A binder for the bacterial endoribonuclease L-PSP has to get a grip on a site made mostly of loop. Much of it consists of alanine, glycine and proline, which offer little side chain to hold, with larger nonpolar and charged residues scattered among them. The chemical problem is to cover that surface while still giving its polar groups partners to replace the water they lose.

The target sequence: MRINTENAPAALGPYSQAIKKDNLCFVSMQLGLNPSTGEIVSREAKEQTRQAIKNVEAILKKCELSLKDVVKATLYITDLNDFAAVNEVYAEYFANKPARSLVVQAAMPKDAKVALDVIATRGDDLTDELDYRER

The starting nanobody (VHH): QVQLQESGGGLVQAGGSLRLSCAASGNSISDYAMGWYRQAPGKEREFVAGIWGSSTNYADSVKGRFTISRDNAKNTVYLQMNSLKPEDTAVYYCAAARDAQVIGYWGQGTQVTVSS

Predicted structure:
């Protein structure tokens, strides 16, 4: 199932914002882009990280999931010197400590410094059904 | 590299229709994801519609009223706008992206004004 929300940058290309298959949601790489304009929100790595995470969160919300449902994250940066700052922001949002890969790549469009993709699932609950059902 | 030129804007009464065109030159539009954005006075630019291959995508505010299409032979993308409302008043921009989820090219825009 293809996922689309106006609360994240539109998928203008040969990809979807996310695909939900079975209990898994695969979220395409998100840059620190303003959801409405498609332009980078800041030159600062921290602000790009925050926006990239908000874009992921908005897409997950369309899947009826949240950041706490993330089981794998891939964090992309262009400069290892930014990692500590990026990681500080990342840690604010991912208290559940999903599996993570870090990729250092040569460049991203618009000189973006940070990007993020995730895989999420409502995989198990162990399952406080009362909390789920009250939603 | 691709260059984009919009046309077909103008003044129309609410409930009316317009068709915008975006003529591309330099490269074939078949190599790009193409789309339309708009910017109302005092607001940020916002997504309207996109097309890539046979797939299309629309902002919720225009779904069911607007239709994006393309003609590869004419190297042109269209936006058919029906049931226009005053809140559709904006400058409409054509956009092209080849990769990396980032728009690389913009047109200069065409004004659409919907009067009540």
């Amino acid at each position: 199932m293809r996922i689309n929300t106006e609360n994240a940058p539109a998928a203008l290309g040969p990809y979807s914002q996310a695909i939900k298959k079975d209990n898994l949601c695969f979220v395409s790489m998100q840059l620190g882009l303003n959801p409405s304009t498609g332009e980078i929100v800041s030159r600062e790595a921290k602000e790009q990280t925050r926006q990239a995470i908000k874009n992921v969160e908005a897409i997950l919300k369309k899947c009826e999931l949240s950041l706490k449902d993330v089981v794998k994250a891939t964090l992309y940066i262009t400069d290892l010197n930014d990692f500590a700052a990026v990681n500080e922001v990342y840690a604010e949002y991912f208290a559940n400590k999903p599996a993570r890969s870090l990729v250092v790549q040569a460049a991203m469009p618009k000189d973006a410094k940070v990007a993020l993709d995730v895989i999420a699932t409502r995989g198990d609950d162990l399952t406080d059904e009362l909390d789920y059902r009250e939603r | 590299q691709v260059q984009l030129q919009e046309s077909g804007g103008g003044l129309v009464q609410a409930g009316g229709s317009l068709r915008l065109s975006c003529a591309a030159s330099g490269n074939s539009i078949s190599d790009y994801a193409m789309g339309w954005y708009r910017q109302a006075p005092g607001k940020e630019r916002e997504f309207v519609a996109g097309i890539w291959g046979s797939s299309t995508n629309y902002a919720d505010s225009v779904k069911g009223r607007f239709t994006i299409s393309r003609d590869n032979a004419k190297n042109t993308v269209y936006l058919q706008m029906n049931s226009l409302k005053p809140e559709d008043t904006a400058v409409y921009y054509c956009a092209a992206a080849r990769d990396a989820q980032v728009i690389g090219y913009w047109g200069q825009g065409t004004q659409v004004t919907v009067s009540s």

Numbering runs sequentially along each chain, with no antibody scheme applied. All structures and binding changes here were computed, and none was measured. Each variant was compared with the parent, meaning the best design up to that point. The starting nanobody had no reliably modelled position on the target.

## Variant 1: A100->G

In terms of predicted binding, A100->G was neither a gain nor a loss, and the parent stayed. The edit removed a methyl group from the binder's CDR3, which generally gives a backbone more freedom. Neither version settled into a trustworthy binding mode, so there were no contacts to compare.

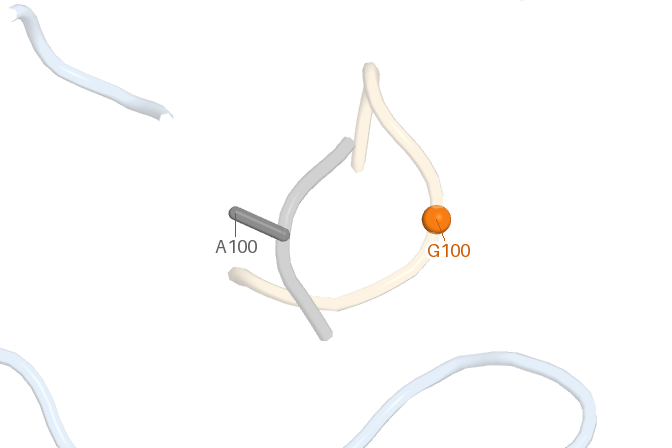
A100->G with the old binder laid onto the new pose, the old side chain gray and the new one orange; target residues are blue in these close-ups, but none is near enough to appear here. The close-ups each come from a single predicted structure, whose polar contacts are dashed; the discussion ignores those that don't recur across predictions.

## Variant 2: N57->S + V102->H + I103->E

The N57->S + V102->H + I103->E variant was predicted to be a weaker binder than the parent and was dropped. It shortened a polar CDR2 side chain and replaced two greasy CDR3 residues with a polar ring and an acid. Losing hydrophobic surface may have hurt, but the docking remained uncertain and the three edits could not be separated.

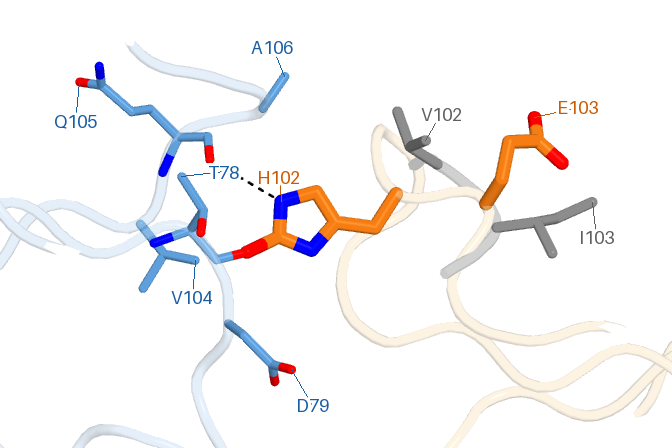
V102->H and I103->E near target T78, D79, V104, Q105 and A106, with the old binder laid onto the new pose.

## Variant 3: W52->L

With W52->L, the modelled complex seemed more loosely bound, so the parent was kept. Leucine preserved the hydrophobic character of this CDR2 position but gave up the broad, flat indole. That suggested ring shape or area mattered, although no dependable contacts were available to back the idea.

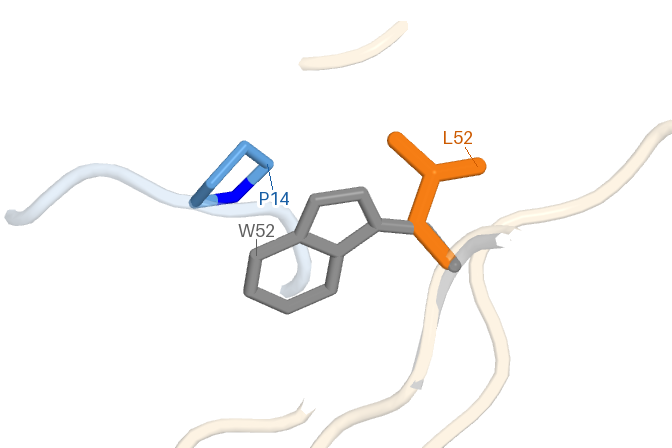
W52->L beside target P14, with the old binder laid onto the new pose.

## Variant 4: A33->Y + A95->Y + Q101->Y

Between the parent and A33->Y + A95->Y + Q101->Y, the better predicted binder was the parent, which stayed. Tyrosines went into CDR1 at 33 and into CDR3 at 95 and 101. Putting large rings where alanines had been risks crowding, but the placement was too uncertain to show that or to implicate any one tyrosine.

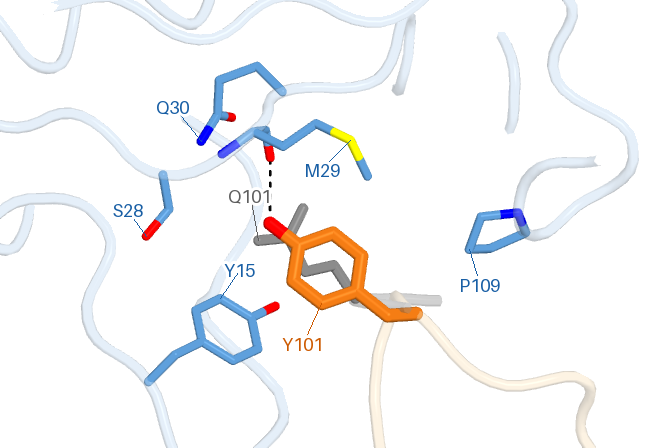
Q101->Y with target Y15, S28, M29, Q30 and P109.

## Variant 5: W52->Y

Predicted affinity was essentially unaltered by W52->Y, and tryptophan was retained. The binder still lacked a well-defined position on the target. Since tyrosine was tolerated where leucine had not been, a tentative reading was that this CDR2 position preferred an aromatic ring.

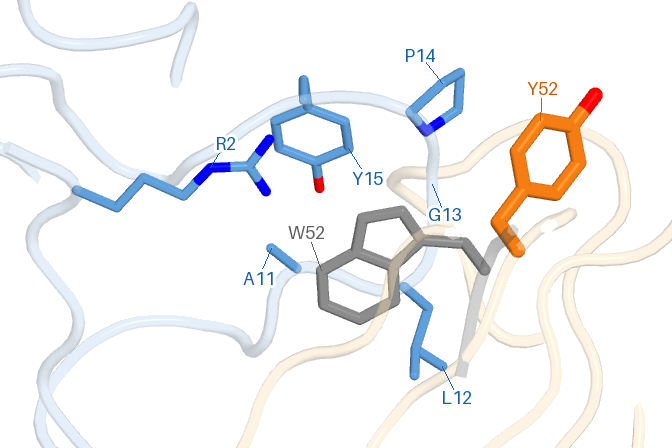
W52->Y with target R2 and the stretch from A11 to Y15.

## Variant 6: S55->I + R98->L + V102->T

For computed binding, S55->I + R98->L + V102->T was a step backward and was discarded. CDR2 gained a hydrophobic side chain, while CDR3 lost a positive charge and had a valine methyl swapped for a hydroxyl. With no credible pose on either side of the comparison, the loss had no structural explanation.

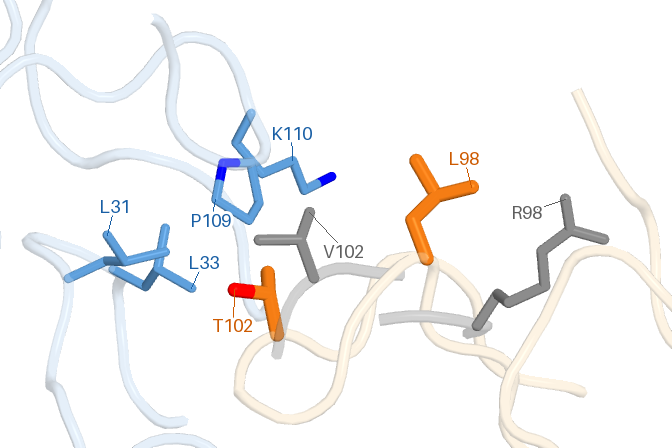
V102->T and R98->L with target L31, L33, P109 and K110.

## Variant 7: A100->R

The A100->R variant came out as a weaker binder than the parent in the prediction and was set aside. A long, positively charged side chain replaced a methyl in CDR3. Glycine had been tolerated here, so bulk or charge was a plausible problem, though neither model was firm enough to say which.

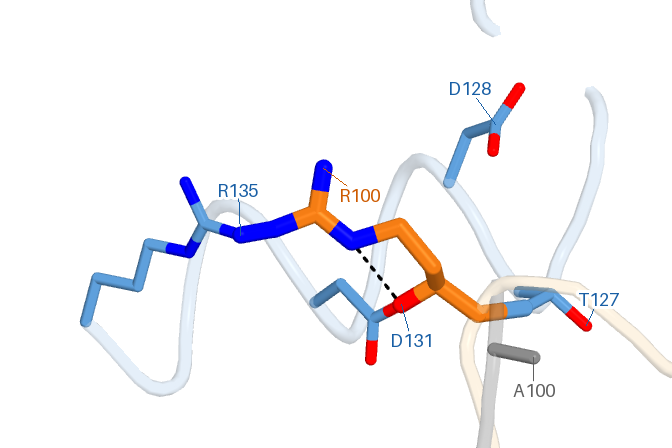
A100->R near target T127, D128, D131 and R135, with the old binder laid onto the new pose.

## Variant 8: A97->G

With A97->G, the complex was predicted to be less tightly bound, and the alanine stayed. This position lies near the start of the binder's CDR3, where a methyl can provide packing and restrain the backbone. Either role could have mattered, but the docking was again unresolved.

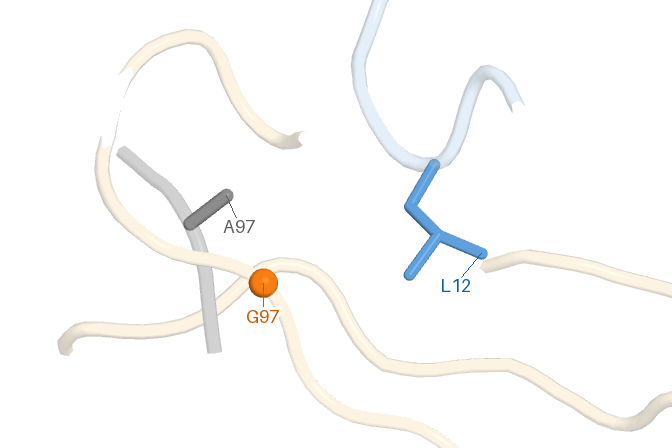
A97->G beside target L12.

## Variant 9: I103->E

Of the parent and I103->E, the prediction favored the parent, so the edit was rejected. This isolated one edit from variant 2 and showed that the CDR3 acid was unfavorable by itself. A carboxylate is costly to remove from water, which would fit a position needing a nonpolar side chain, although no reliable contacts confirmed it.

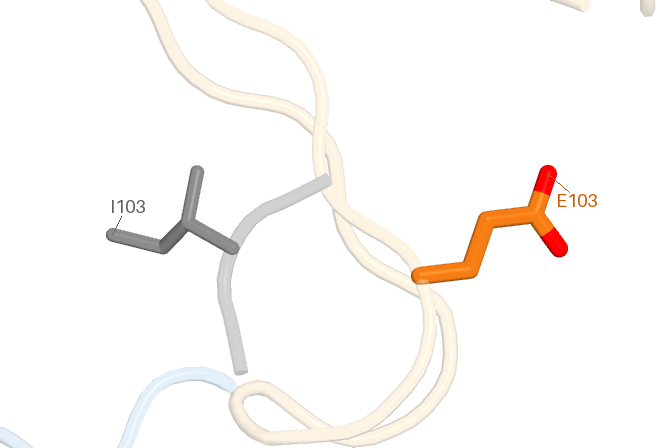
I103->E with the old binder laid onto the new pose and no target residue close enough to draw.

## Variant 10: W52->Y + A100->G + I103->L

Expected affinity was compromised by W52->Y + A100->G + I103->L, leaving the starting design as parent. The first two edits had each been neutral alone, which cast some suspicion on the altered branching at 103 in CDR3. Leucine was never tested separately, however, and neutral edits can combine badly. The pose stayed too uncertain to help.

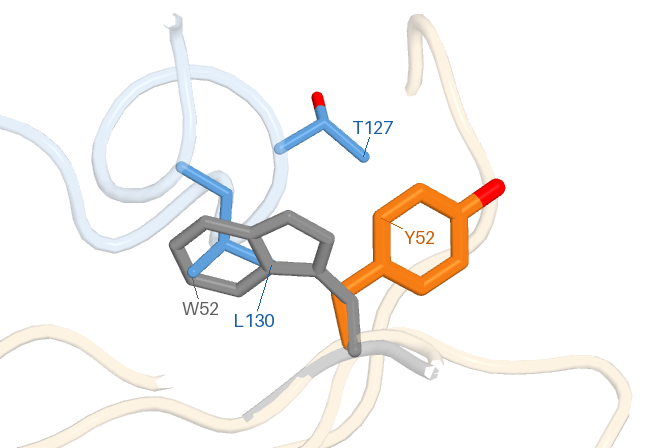
W52->Y near target T127 and L130, with the old binder laid onto the new pose.

## Variant 11: N57->D

In predicted binding, N57->D was a large improvement, and it became the new parent. The CDR2 asparagine had had no identifiable partner, whereas the aspartate formed a salt bridge with target R2, on a strand, in a complex that was now well defined.

Asparagine and aspartate are nearly the same size, so charge was the likely cause. Pairing a carboxylate with the arginine may have fixed one orientation among several poor ones. In this pose, binder W52 lay against target G13 and P14, and binder Q101 against target Y15.

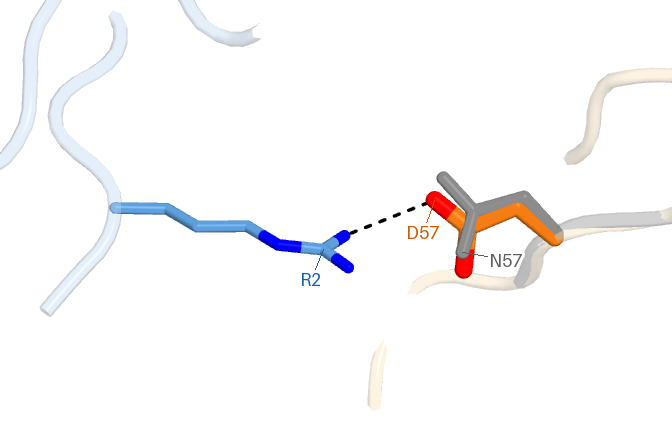
N57->D beside target R2, with the old binder laid onto the new pose.

## Variant 12: G35->S + W52->I + G104->W

Built on the D57 parent, G35->S + W52->I + G104->W was predicted to be a far weaker binder and was abandoned. In the parent, CDR1 G35 grazed target L12, CDR2 W52 rested on target G13 and P14, and CDR3 G104 brushed target E39 and K110. After the edits, no clear binding mode survived.

Glycine and proline present a shallow surface that suits a flat ring, so isoleucine may have covered it poorly, consistent with the earlier leucine result. Adding side chains at two glycines close to the target could equally have caused crowding.

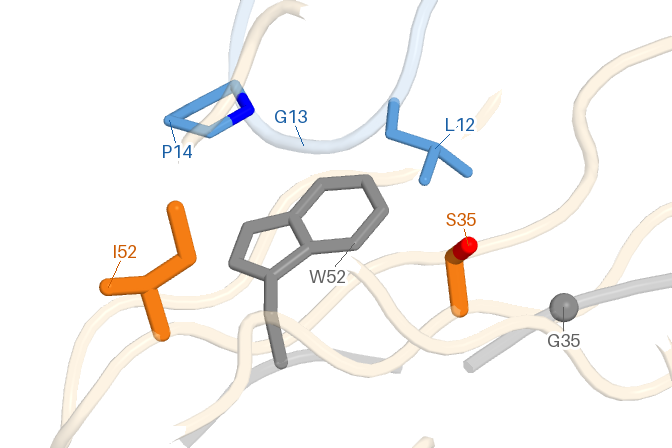
W52->I and G35->S with target L12, G13 and P14.

## Variant 13: A100->G

With A100->G, now on the D57 parent, the modelled complex seemed just as tightly bound, and the edit was not adopted. The CDR3 alanine had made only glancing contact with target P109, and the glycine instead skimmed target L12, G13, P14 and Y15. Trading one marginal contact pattern for another apparently made little difference.

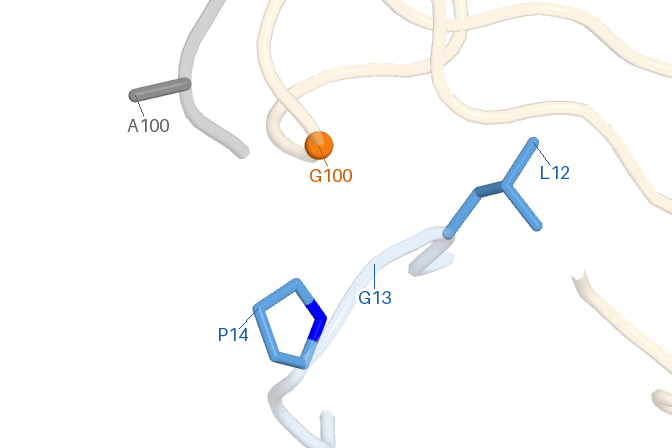
A100->G with target L12, G13 and P14, and the old binder laid onto the new pose.

## Variant 14: W52->Y + D57->Y + A100->S

Between the parent and W52->Y + D57->Y + A100->S, the parent was by far the better predicted binder and was kept. The parent had binder D57 paired with target R2, W52 on target G13 and P14, and A100 just reaching target P109. The variant could no longer be placed with confidence.

Tyrosine cannot form the salt bridge, so D57->Y was the natural suspect, especially as W52->Y had been neutral in the starting design. That remained an inference, because three positions changed together.

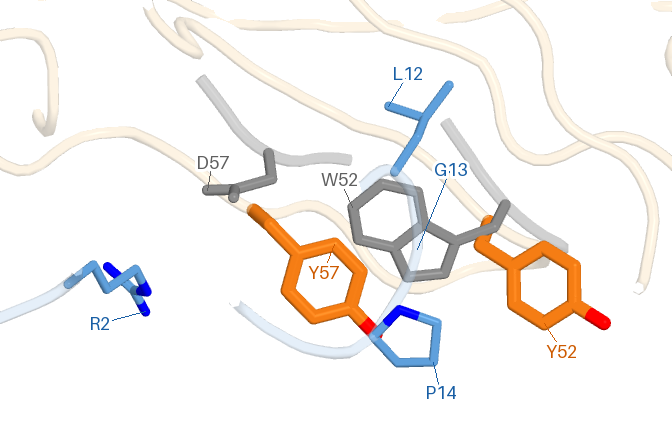
W52->Y and D57->Y with target R2, L12, G13 and P14.

## Variant 15: S28->T + A100->G + Q101->F

Predicted affinity improved with S28->T + A100->G + Q101->F, and all three edits were carried into the new parent. CDR1 position 28 made no lasting target contact as either serine or threonine. In CDR3, G100 again exchanged a light touch on target P109 for light touches along target L12 to Y15.

The larger change was at binder 101. Glutamine had leaned on target Y15, while phenylalanine packed against target L31 and P109, and its backbone hydrogen bonded to Y15 and to the backbone of target L12. A nonpolar ring suits leucine and proline, and seating it may have lined up the main chain. F101 was thus the likeliest contributor, though it was never isolated and the glycine could have helped it fit. Tyrosine at 101 had been part of unfavorable variant 4, but with different companion edits and without D57.

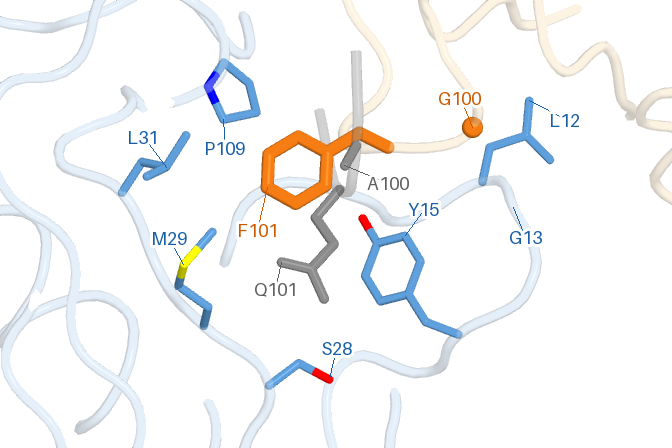
Q101->F and A100->G with target residues including L12, G13, Y15, L31 and P109.

## Variant 16: G50->K

For modelled binding, G50->K was a big step backward, and the parent stood. The CDR2 glycine had sat at the very edge of contact with target L12, and with lysine there the defined pose was lost. The glycine probably mattered for the room it left, since a long, charged side chain is a poor neighbor for a buried leucine.

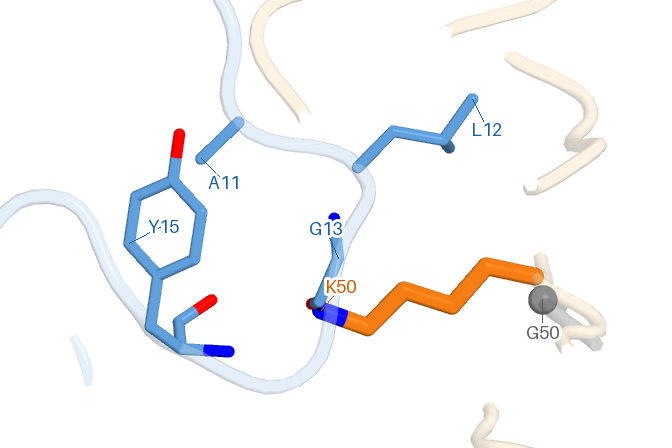
G50->K with target A11, L12, G13 and Y15.

## Variant 17: I103->V

The I103->V variant was predicted to be a much stronger binder than the parent and replaced it. The CDR3 isoleucine had formed a main-chain hydrogen bond with the backbone of target A10 and packed against target A10, A11 and L12. Valine kept that bond and the packing on A10 and L12, but lost the contact with A11. Elsewhere, framework E44 gained a hydrogen bond to target T5.

Valine is still nonpolar and beta-branched, unlike glutamate, and leucine also lacks that branching. Being one carbon shorter than isoleucine may have let the binder settle more closely, although the contacts alone did not explain so large a gain.

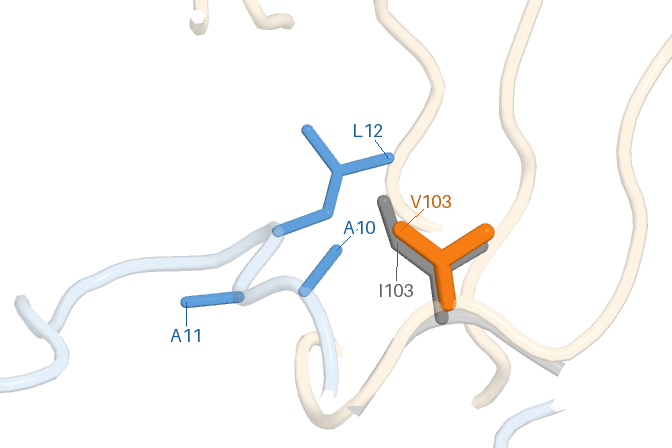
I103->V with target A10, A11 and L12.

## The resulting design

The best design overall was variant 17, carrying S28->T + N57->D + A100->G + Q101->F + I103->V. It had a confidently modelled interface and was predicted to bind far better than the start.

Its sequence: QVQLQESGGGLVQAGGSLRLSCAASGNTISDYAMGWYRQAPGKEREFVAGIWGSSTDYADSVKGRFTISRDNAKNTVYLQMNSLKPEDTAVYYCAAARDGFVVGYWGQGTQVTVSS

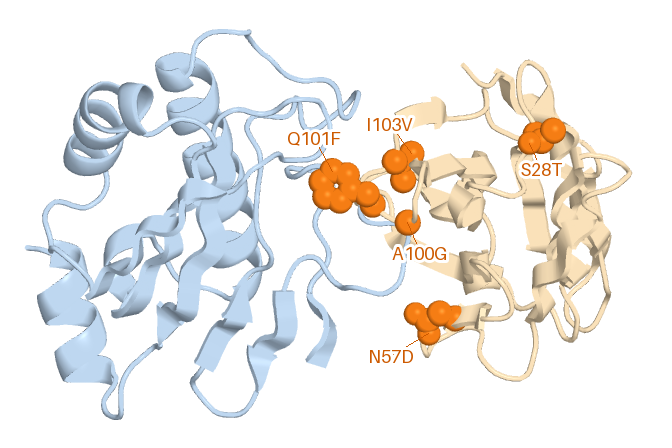
The whole final complex, with the target pale blue, the binder pale orange and the side chains that differ from the start shown as orange spheres.

## What this target wants

The predictions favored a binder that wrapped the target loop from P9 to Y15. Target L12 was central, enclosed by binder A33, F47, A97 and V103, while target A10 lay against binder Y37, V103 and W106. CDR3 also paired with the loop's backbone through F101 and V103, a useful way to hold residues with little side chain.

The best-supported preferences were an aspartate at binder 57 to meet target R2 and a compact, beta-branched valine at 103. Less firmly, the models favored an aromatic ring at 52 over target G13 and P14, and phenylalanine at 101 against target Y15, L31 and P109. Binder V102 added nonpolar contact with target P9 and L33.

The framework supplied a polar edge that was never edited. Binder Y37 hydrogen bonded to the backbone of target A11, and Q39, E44 and the R45 backbone engaged target N4 to E6. Binder E44 also formed a salt bridge with target K62, though it sat near the like charge of target E6.

The predictions argued against lysine at binder 50, arginine at 100, glutamate at 103, leucine at 52 and glycine at 97, though all but the first were judged without a reliable pose. They favored keeping the acid opposite target R2 and leaving small, uncharged residues where target L12 needed room.